User: The target is a peptidylprolyl isomerase from Alistipes sp. What site does this 63-residue minibinder occupy?

Target sequence: MKYGLFVIALCALCMAGGCAEEDVLPGQQSKMASYLSGTHQPRLMTEEEAEASLETEPQFYTAFGNTAYRYIRHYYDVERQDRVLVDWGDRVSVTLWCYEFAFKNITFEYDQVMEMIERKRTIDLPYFTNEPRWERILQAAGLNTEYWPFEARTFRVGDGTTAPGLDQSLAGCRERDTVELYMTYTMAYGDEMIGVVPYRSPVAWFVSIDKVEKTD

Starting binder: MSERREKLKDLALFFLSQFLLYYPKDSKKFKKYIKSLKKFFEKNYGVPPEEFDEIIEEVLKKL

Backbone model:
């Protein structure tokens, strides 16, 4: 009697999909925060904490709500402040890697990946990348690169033609930045299977901002 | 050719070429994907189905 009633109610909720779908987003949000502050190398503090920090070069992430997060590598390099600032509406040309984000560190840099391959270690394979040296790596993994252009992708920041977390997270970066973006599925491809990214998948983007053309 | 039209063609090329990393050009999955992409363009970019068909025809020539 008592267990049968609860089982029926739970089965009805599961069959409706509400319980499983509701659990996905909060879990991703919690794991994002834990990854950035605890597992990422270096460990990251919030931007607000960095502003209050006594450290010389506090390593921090920028949060876009609780669904997208940005880390700018080498933020404190002296020459960085002289590079072109990315603003909304600017046209950027990027080299990018799109990974499934399993809340662990990802090696995307060609030289480090090649070292891992030479040592017969398992590498992380992106869903796609336009970095040209990766062509042979993708081919060796069984992908057909015949129709894939290994050229910089160009878009205007904020124009809505890329994943929301990619589209909305580059303002404030600078030309030649290497940027890490981590996002819940809602800022990636959501409930739509567009391209090759699976349903409700959190995504990590690694982005090299190759060129910035300022909006007039 | 308009900046909007060129942007939509570039976007379609990006999505189609990405899919072709994993699936053959003459596969049933690729044809189904084009149908899904048609709905996506209408919903998210306001592209009428007839215009999408023109865009895809042009992009497929490049592939």
């Amino acid at each position: 009697m008592k267990y049968g009633l609860f089982v029926i109610a739970l089965c009805a909720l599961c069959m409706a999909g509400g319980c499983a779908e509701e659990d996905v987003l909060p879990g991703q949000q919690s794991k994002m925060a834990s990854y950035l502050s605890g597992t990422h190398q270096p460990r990251l503090m919030t931007e607000e904490e960095a502003e209050a920090s006594l450290e010389t070069e506090p390593q921090f992430y920028t949060a876009f709500g609780n669904t997208a997060y940005r880390y700018i590598r080498h933020y404190y390099d002296v020459e960085r402040q002289d590079r072109v600032l990315v603003d909304w509406g600017d046209r950027v040309s990027v080299t990018l890697w799109c990974y499934e984000f399993a809340f662990k560190n990802i090696t995307f840099e060609y030289d480090q990946v090649m070292e891992m391959i030479e040592r017969k270690r398992t590498i992380d394979l992106p869903y796609f990348t336009n970095e040209p040296r990766w062509e042979r790596i993708l081919q060796a993994a069984g992908l057909n690169t015949e129709y894939w252009p290994f050229e910089a992708r160009t878009f205007r920041v904020g124009d809505g033609t890329t994943a929301p977390g990619l589209d909305q997270s580059l303002a404030g970066c600078r030309e030649r930045d290497t940027v890490e973006l981590y996002m819940t599925y809602t800022m990636a491809y959501g409930d739509e299977m567009i391209g090759v990214v699976p349903y409700r998948s959190p995504v990590a983007w690694f982005v090299s901002i190759d060129k910035v053309e300022k909006t007039d | 050719m308009s900046e909007r039209r060129e942007k939509l063609k570039d976007l379609a090329l990006f999505f189609l070429s990405q899919f072709l990393l994993y699936y053959p050009k003459d596969s049933k999955k690729f044809k189904k994907y084009i149908k899904s992409l048609k709905k996506f363009f209408e919903k998210n970019y306001g592209v009428p189905p007839e215009e999408f068909d023109e865009i895809i025809e042009e992009v497929l020539k490049k592939l």

Expert: Two binder helices cover a site made largely of target loops, including an aromatic patch (Phe128, Tyr147, Trp148), a stretch around Thr161 and the segment from Glu192 to Val196. All structures and binding outcomes here are computed, and none is an experimental measurement.

User: What happens with Lys7 to Ile, Gln18 to Asn and Tyr22 to Ile in the binder's first helix?

Expert: This mutant is predicted to be strongly deleterious, so the starting design remains the baseline. Originally, Lys7 forms a salt bridge with target Asp159, while Gln18 and Tyr22 combine packing with hydrogen bonds to the target backbone at Val196 and Tyr127, respectively. The mutant cannot be placed reliably, leaving its contacts unknown.

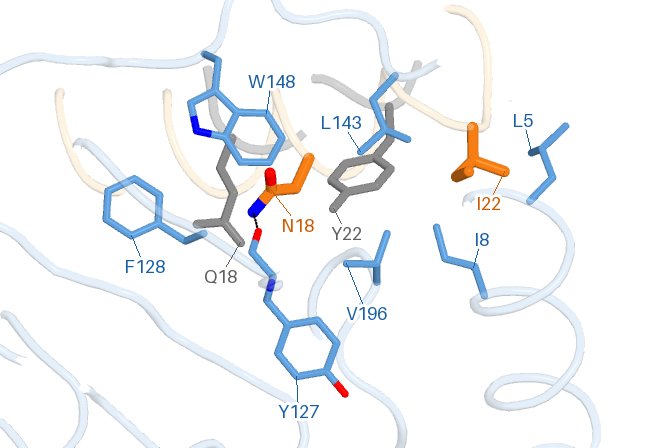
Gln18 to Asn and Tyr22 to Ile near target Tyr127, Phe128 and Val196, with old side chains gray, new ones orange and target residues blue. Each close-up shows one of several predicted models, with close polar atoms joined by dashes; the discussion ignores those that don't recur across predictions.

User: And Lys39 to Arg, in the second helix?

Expert: It is predicted to be neutral and is not kept. Neither side chain engages the target consistently in this design.

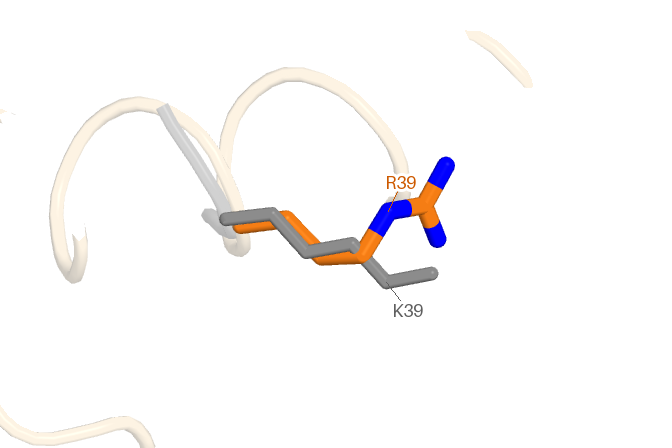
Lys39 to Arg, with no target residue near enough to draw.

User: What about Tyr33 to His, Phe40 to Tyr and Asn44 to Arg along that helix?

Expert: The combination is computed to be favorable and becomes the baseline. His33 keeps the hydrogen bond to target Gly195 while trading Ile194 for Met193, and Tyr40 adds target Tyr189. Unlike asparagine, Arg44 reaches the target, hydrogen-bonding to the Gly160 and Thr162 backbone and resting against Pro164. Arginine's length and donor groups suit backbone carbonyls, but no replacement can be credited alone.

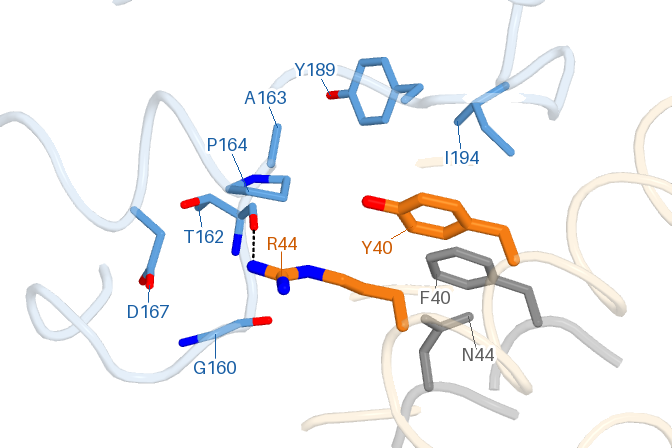
Phe40 to Tyr and Asn44 to Arg beside target Gly160, Thr162, Pro164 and Tyr189.

User: How do Leu37 to Lys, Lys39 to Leu and Tyr45 to Asp fare, also in the second helix?

Expert: They are computed to be highly unfavorable and are dropped. Position 37 exchanges packing against target Ile194 for a hydrogen bond to the Met193 backbone. Leu39 loses a marginal contact with target Glu192, and Asp45 loses tyrosine's hold on target Thr161. Binder Phe15 also separates from target Tyr189 and Ile194, suggesting that the new charges disturb nonpolar packing.

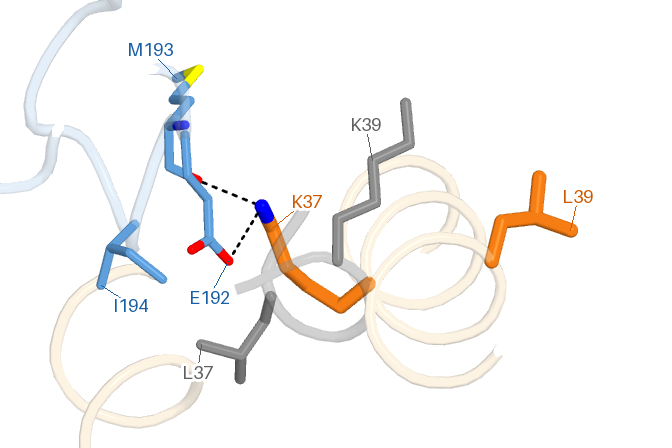
Leu37 to Lys and Lys39 to Leu near target Glu192, Met193 and Ile194.

User: In the first helix, what of Arg5 to Glu, Leu11 to Val and Ser17 to Arg?

Expert: These are predicted to be beneficial, and all enter the baseline. Position 5 stays off the interface, and Val11 lies against target Thr161 as leucine does. Arg17 retains the hydrogen bond to the target's Tyr147 backbone and extends its packing from Trp148 to Tyr147 and Pro149. Arginine lies well against rings, a plausible explanation that this mutant does not isolate.

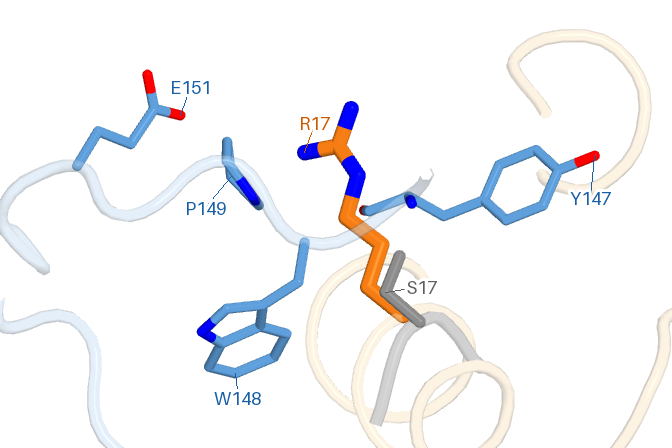
Ser17 to Arg beside target Tyr147, Trp148 and Pro149.

User: What follows from Phe15 to Tyr, Lys39 to Asn and Arg44 to Asn?

Expert: The effect is predicted to be deleterious, so the baseline stands. Tyr15 preserves phenylalanine's contacts with target Tyr189 and Ile194, but Asn39 only grazes target Glu192, and Asn44 lets go of target Gly160, Thr162 and Pro164. The shorter side chains probably lack the necessary reach.

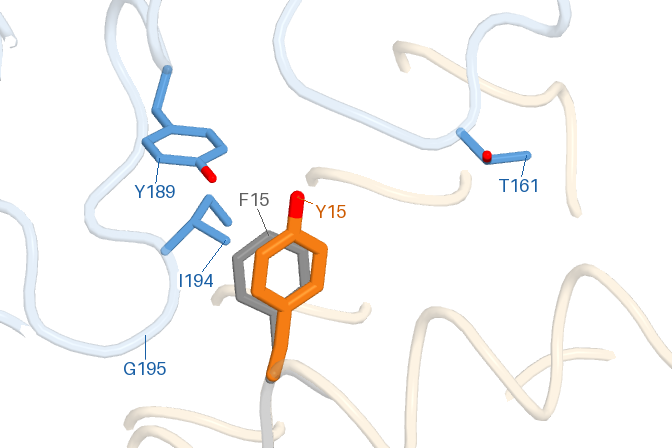
Phe15 to Tyr near target Tyr189 and Ile194.

User: And Lys7 to Asn, Val11 to Ser and Gln18 to Ile?

Expert: Together they are computed to be neutral, and none is retained. Asn7 still meets target Thr161, while Ser11 swaps packing there for a hydrogen bond to its backbone. Ile18 adds target Trp148 to glutamine's contact with Phe128, but binder Arg44 loses its bond to target Gly160. Gains and losses may cancel.

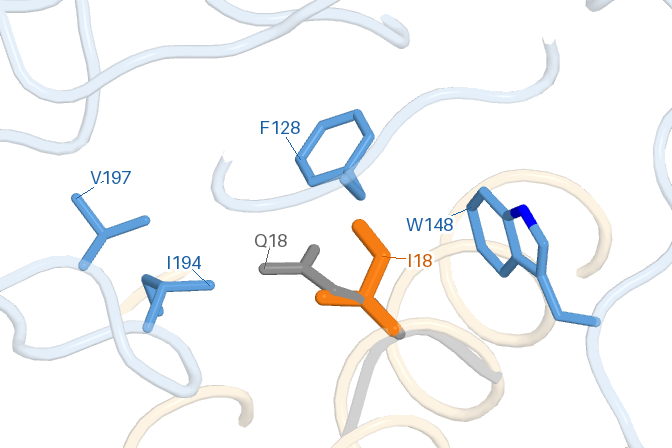
Gln18 to Ile beside target Phe128 and Trp148.

User: What does Ser36 to Asn do in the second helix?

Expert: It is predicted to be neutral, leaving the baseline unchanged. Serine skims target residues 192 to 194, whereas asparagine hydrogen-bonds to the Met193 backbone. Packing lost elsewhere may offset that bond.

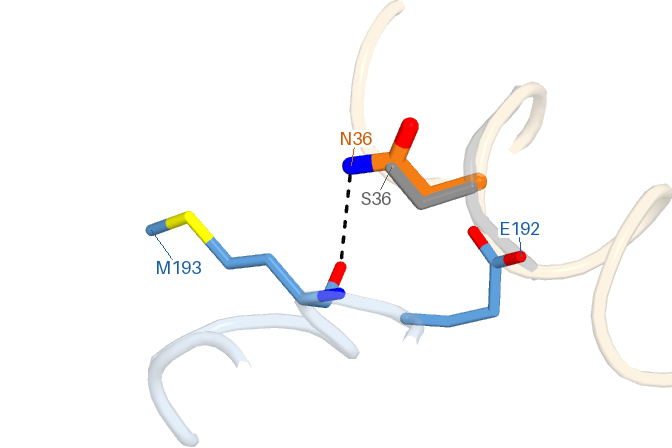
Ser36 to Asn near target Glu192 and Met193.

User: How does Lys39 to Arg fare on the present baseline?

Expert: Again the prediction is neutral, and lysine stays. Lys39 now rests against target Glu192, and arginine makes this a salt bridge. Binder Lys43 already pairs with that glutamate, so another positive charge may add little.

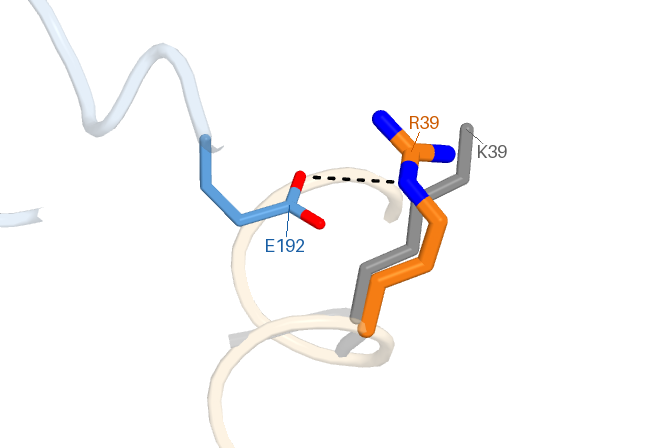
Lys39 to Arg beside target Glu192.

User: What about Lys7 to Asn, Tyr40 to Phe and Arg44 to Val?

Expert: This mutant is computed to be unfavorable and is set aside. Positions 7 and 40 keep their partners, but valine's side chain cannot reproduce arginine's hydrogen bonds to target Gly160 and Thr162. Binder Tyr45 loses its bond to Gly160 too. Both mutants that remove Arg44 fall behind, suggesting that it matters, although each carries other replacements.

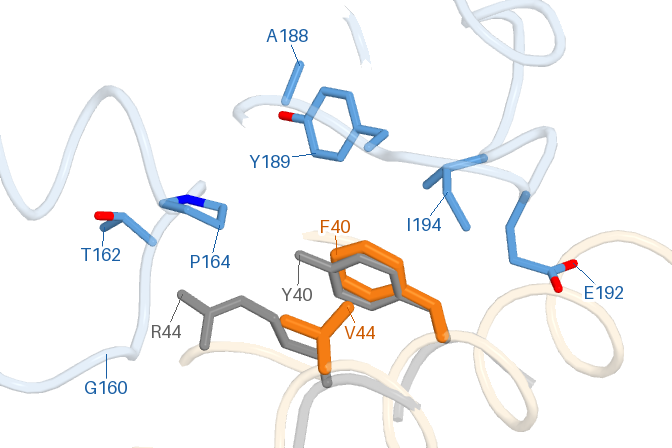
Tyr40 to Phe and Arg44 to Val near target Gly160, Thr162 and Tyr189.

User: And Phe14 to Tyr, in the first helix?

Expert: The replacement is predicted to be neutral, so Phe14 remains. Either ring nestles against target Phe128, Trp148 and Arg153. Tyrosine adds a hydrogen bond to Arg153, which may only repay the cost of taking its hydroxyl out of water.

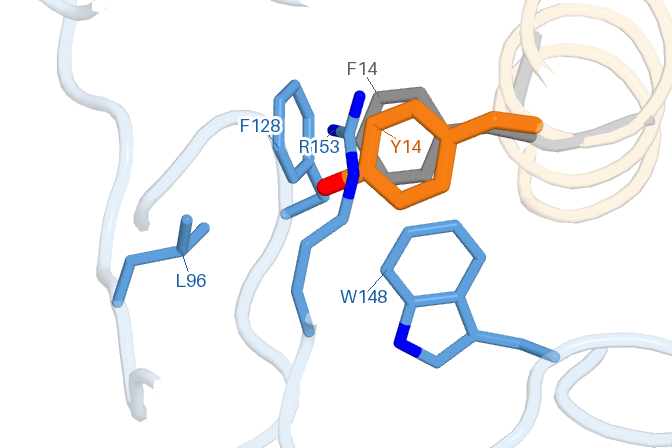
Phe14 to Tyr among target Phe128, Trp148 and Arg153.

User: What happens with Phe19 to Ile, Ser36 to Asn and Tyr45 to Ser?

Expert: They are predicted to be strongly deleterious and are discarded. In the first helix, Ile19 keeps target Gly195 but loses Ile194. In the second, Asn36 settles against target Met193, and Ser45 lacks tyrosine's bond to target Gly160. Since Asn36 alone is neutral, removing one or both aromatic rings is the likelier cause.

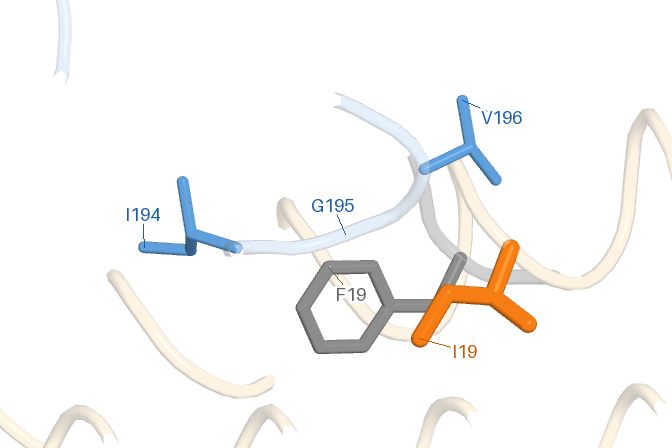
Phe19 to Ile near target Ile194, Gly195 and Val196.

User: How about Ser36 to Pro, Lys39 to Arg and Lys43 to Arg?

Expert: The computed effect is neutral, and the baseline holds. Pro36 is as peripheral as serine, Arg39 gains a salt bridge to target Glu192, and Arg43 preserves the existing one. Either positive side chain appears to serve there.

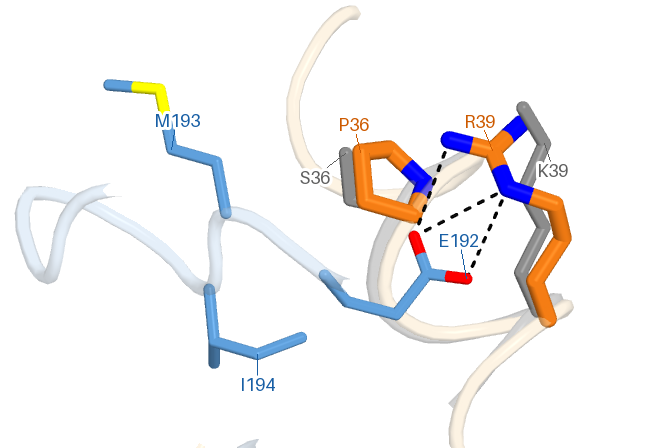
Ser36 to Pro and Lys39 to Arg beside target Glu192, Met193 and Ile194.

User: What does Gln18 to Met do?

Expert: It is predicted to be beneficial and joins the baseline. Where glutamine contacts only target Phe128, methionine also reaches Trp148, and binder Tyr23 comes to meet target Gly195. A flexible nonpolar chain probably fits these rings better than an amide does. Isoleucine reaches the same rings in a neutral mutant, so shape may also count, though its accompanying replacements blur the comparison.

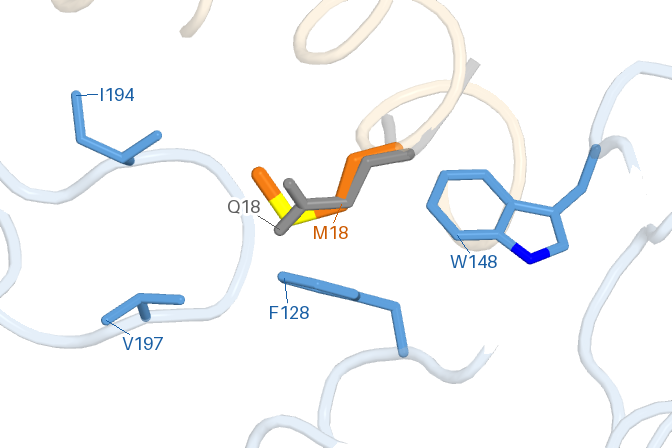
Gln18 to Met beside target Phe128 and Trp148.

User: And Val11 to Ser, Tyr23 to Leu and Leu37 to Met?

Expert: The set is computed to be unfavorable and is not adopted. Ser11 again bonds to the target's Thr161 backbone, and Met37, like leucine, only brushes target Ile194. In the loop between the helices, Leu23 loses tyrosine's contacts with target Gly195 and Val196, a plausible source of the decline.

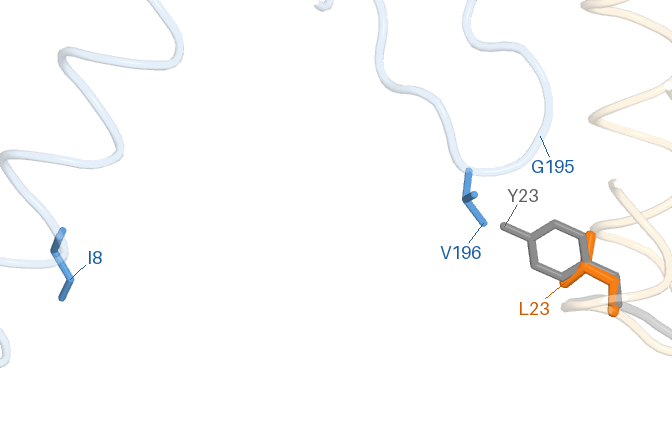
Tyr23 to Leu near target Gly195 and Val196.

User: What of Tyr22 to Asp, Tyr40 to Leu and Lys43 to Gln?

Expert: This mutant is predicted to be severely deleterious, so the baseline stays. It removes Tyr22 from target Tyr127, Leu143 and Val196, Tyr40 from target Tyr189 and Ile194, and the Lys43 charge that pairs with target Glu192. No dependable arrangement emerges, so new contacts cannot explain the result, although aspartate would probably suit Tyr22's nonpolar surroundings poorly.

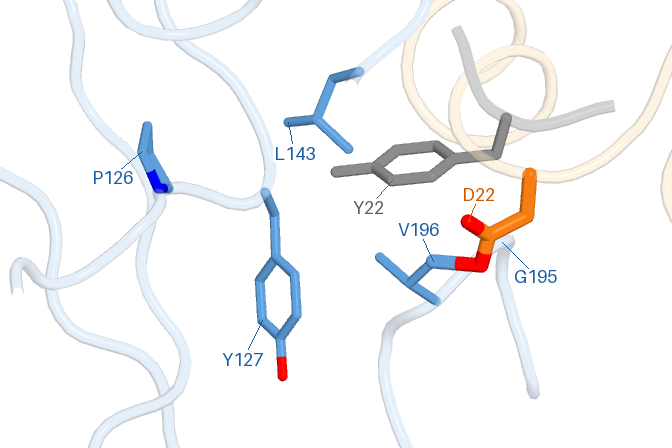
Tyr22 to Asp near target Tyr127, Leu143 and Val196.

User: Which design comes out best overall?

Expert: The one carrying Arg5 to Glu, Leu11 to Val, Ser17 to Arg, Gln18 to Met, Tyr33 to His, Phe40 to Tyr and Asn44 to Arg. It is computed to be far more favorable than the start, with a confidently modelled interface.

Final binder: MSEREEKLKDVALFFLRMFLLYYPKDSKKFKKHIKSLKKYFEKRYGVPPEEFDEIIEEVLKKL

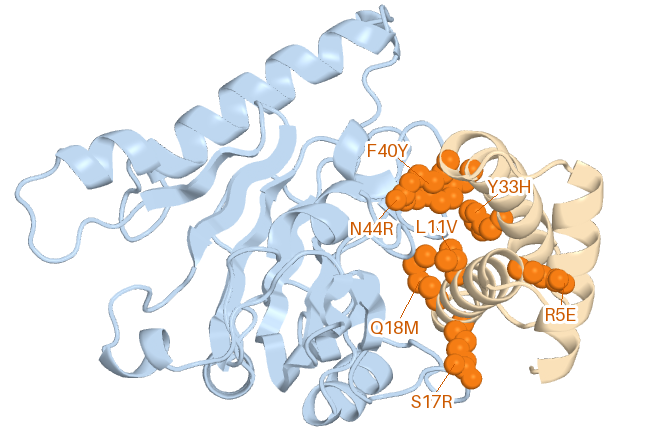
The whole final complex, with the target pale blue, the binder pale orange and side chains that differ from the start as orange spheres.

User: What does this target want from a binder?

Expert: The predictions favor covering the target's aromatic patch with a ring at binder position 14, a flexible nonpolar Met18, Leu20 and Leu21, and probably a long Arg17. Along the target's Tyr189 to Val196 stretch, they favor rings at binder positions 15, 19, 22, 23, 33 and 40. Long hydrogen-bond donors, binder Arg44 and Tyr45, suit the target backbone around Gly160, and a positive charge at 43 complements target Glu192.

They discourage shortening Arg44, removing the rings at 19, 22, 23, 40 or 45, and putting charges at 22, 37 or 45, though these lessons come from combined replacements. Extra polar contacts at 14, 36 or 39 bring no predicted gain by themselves.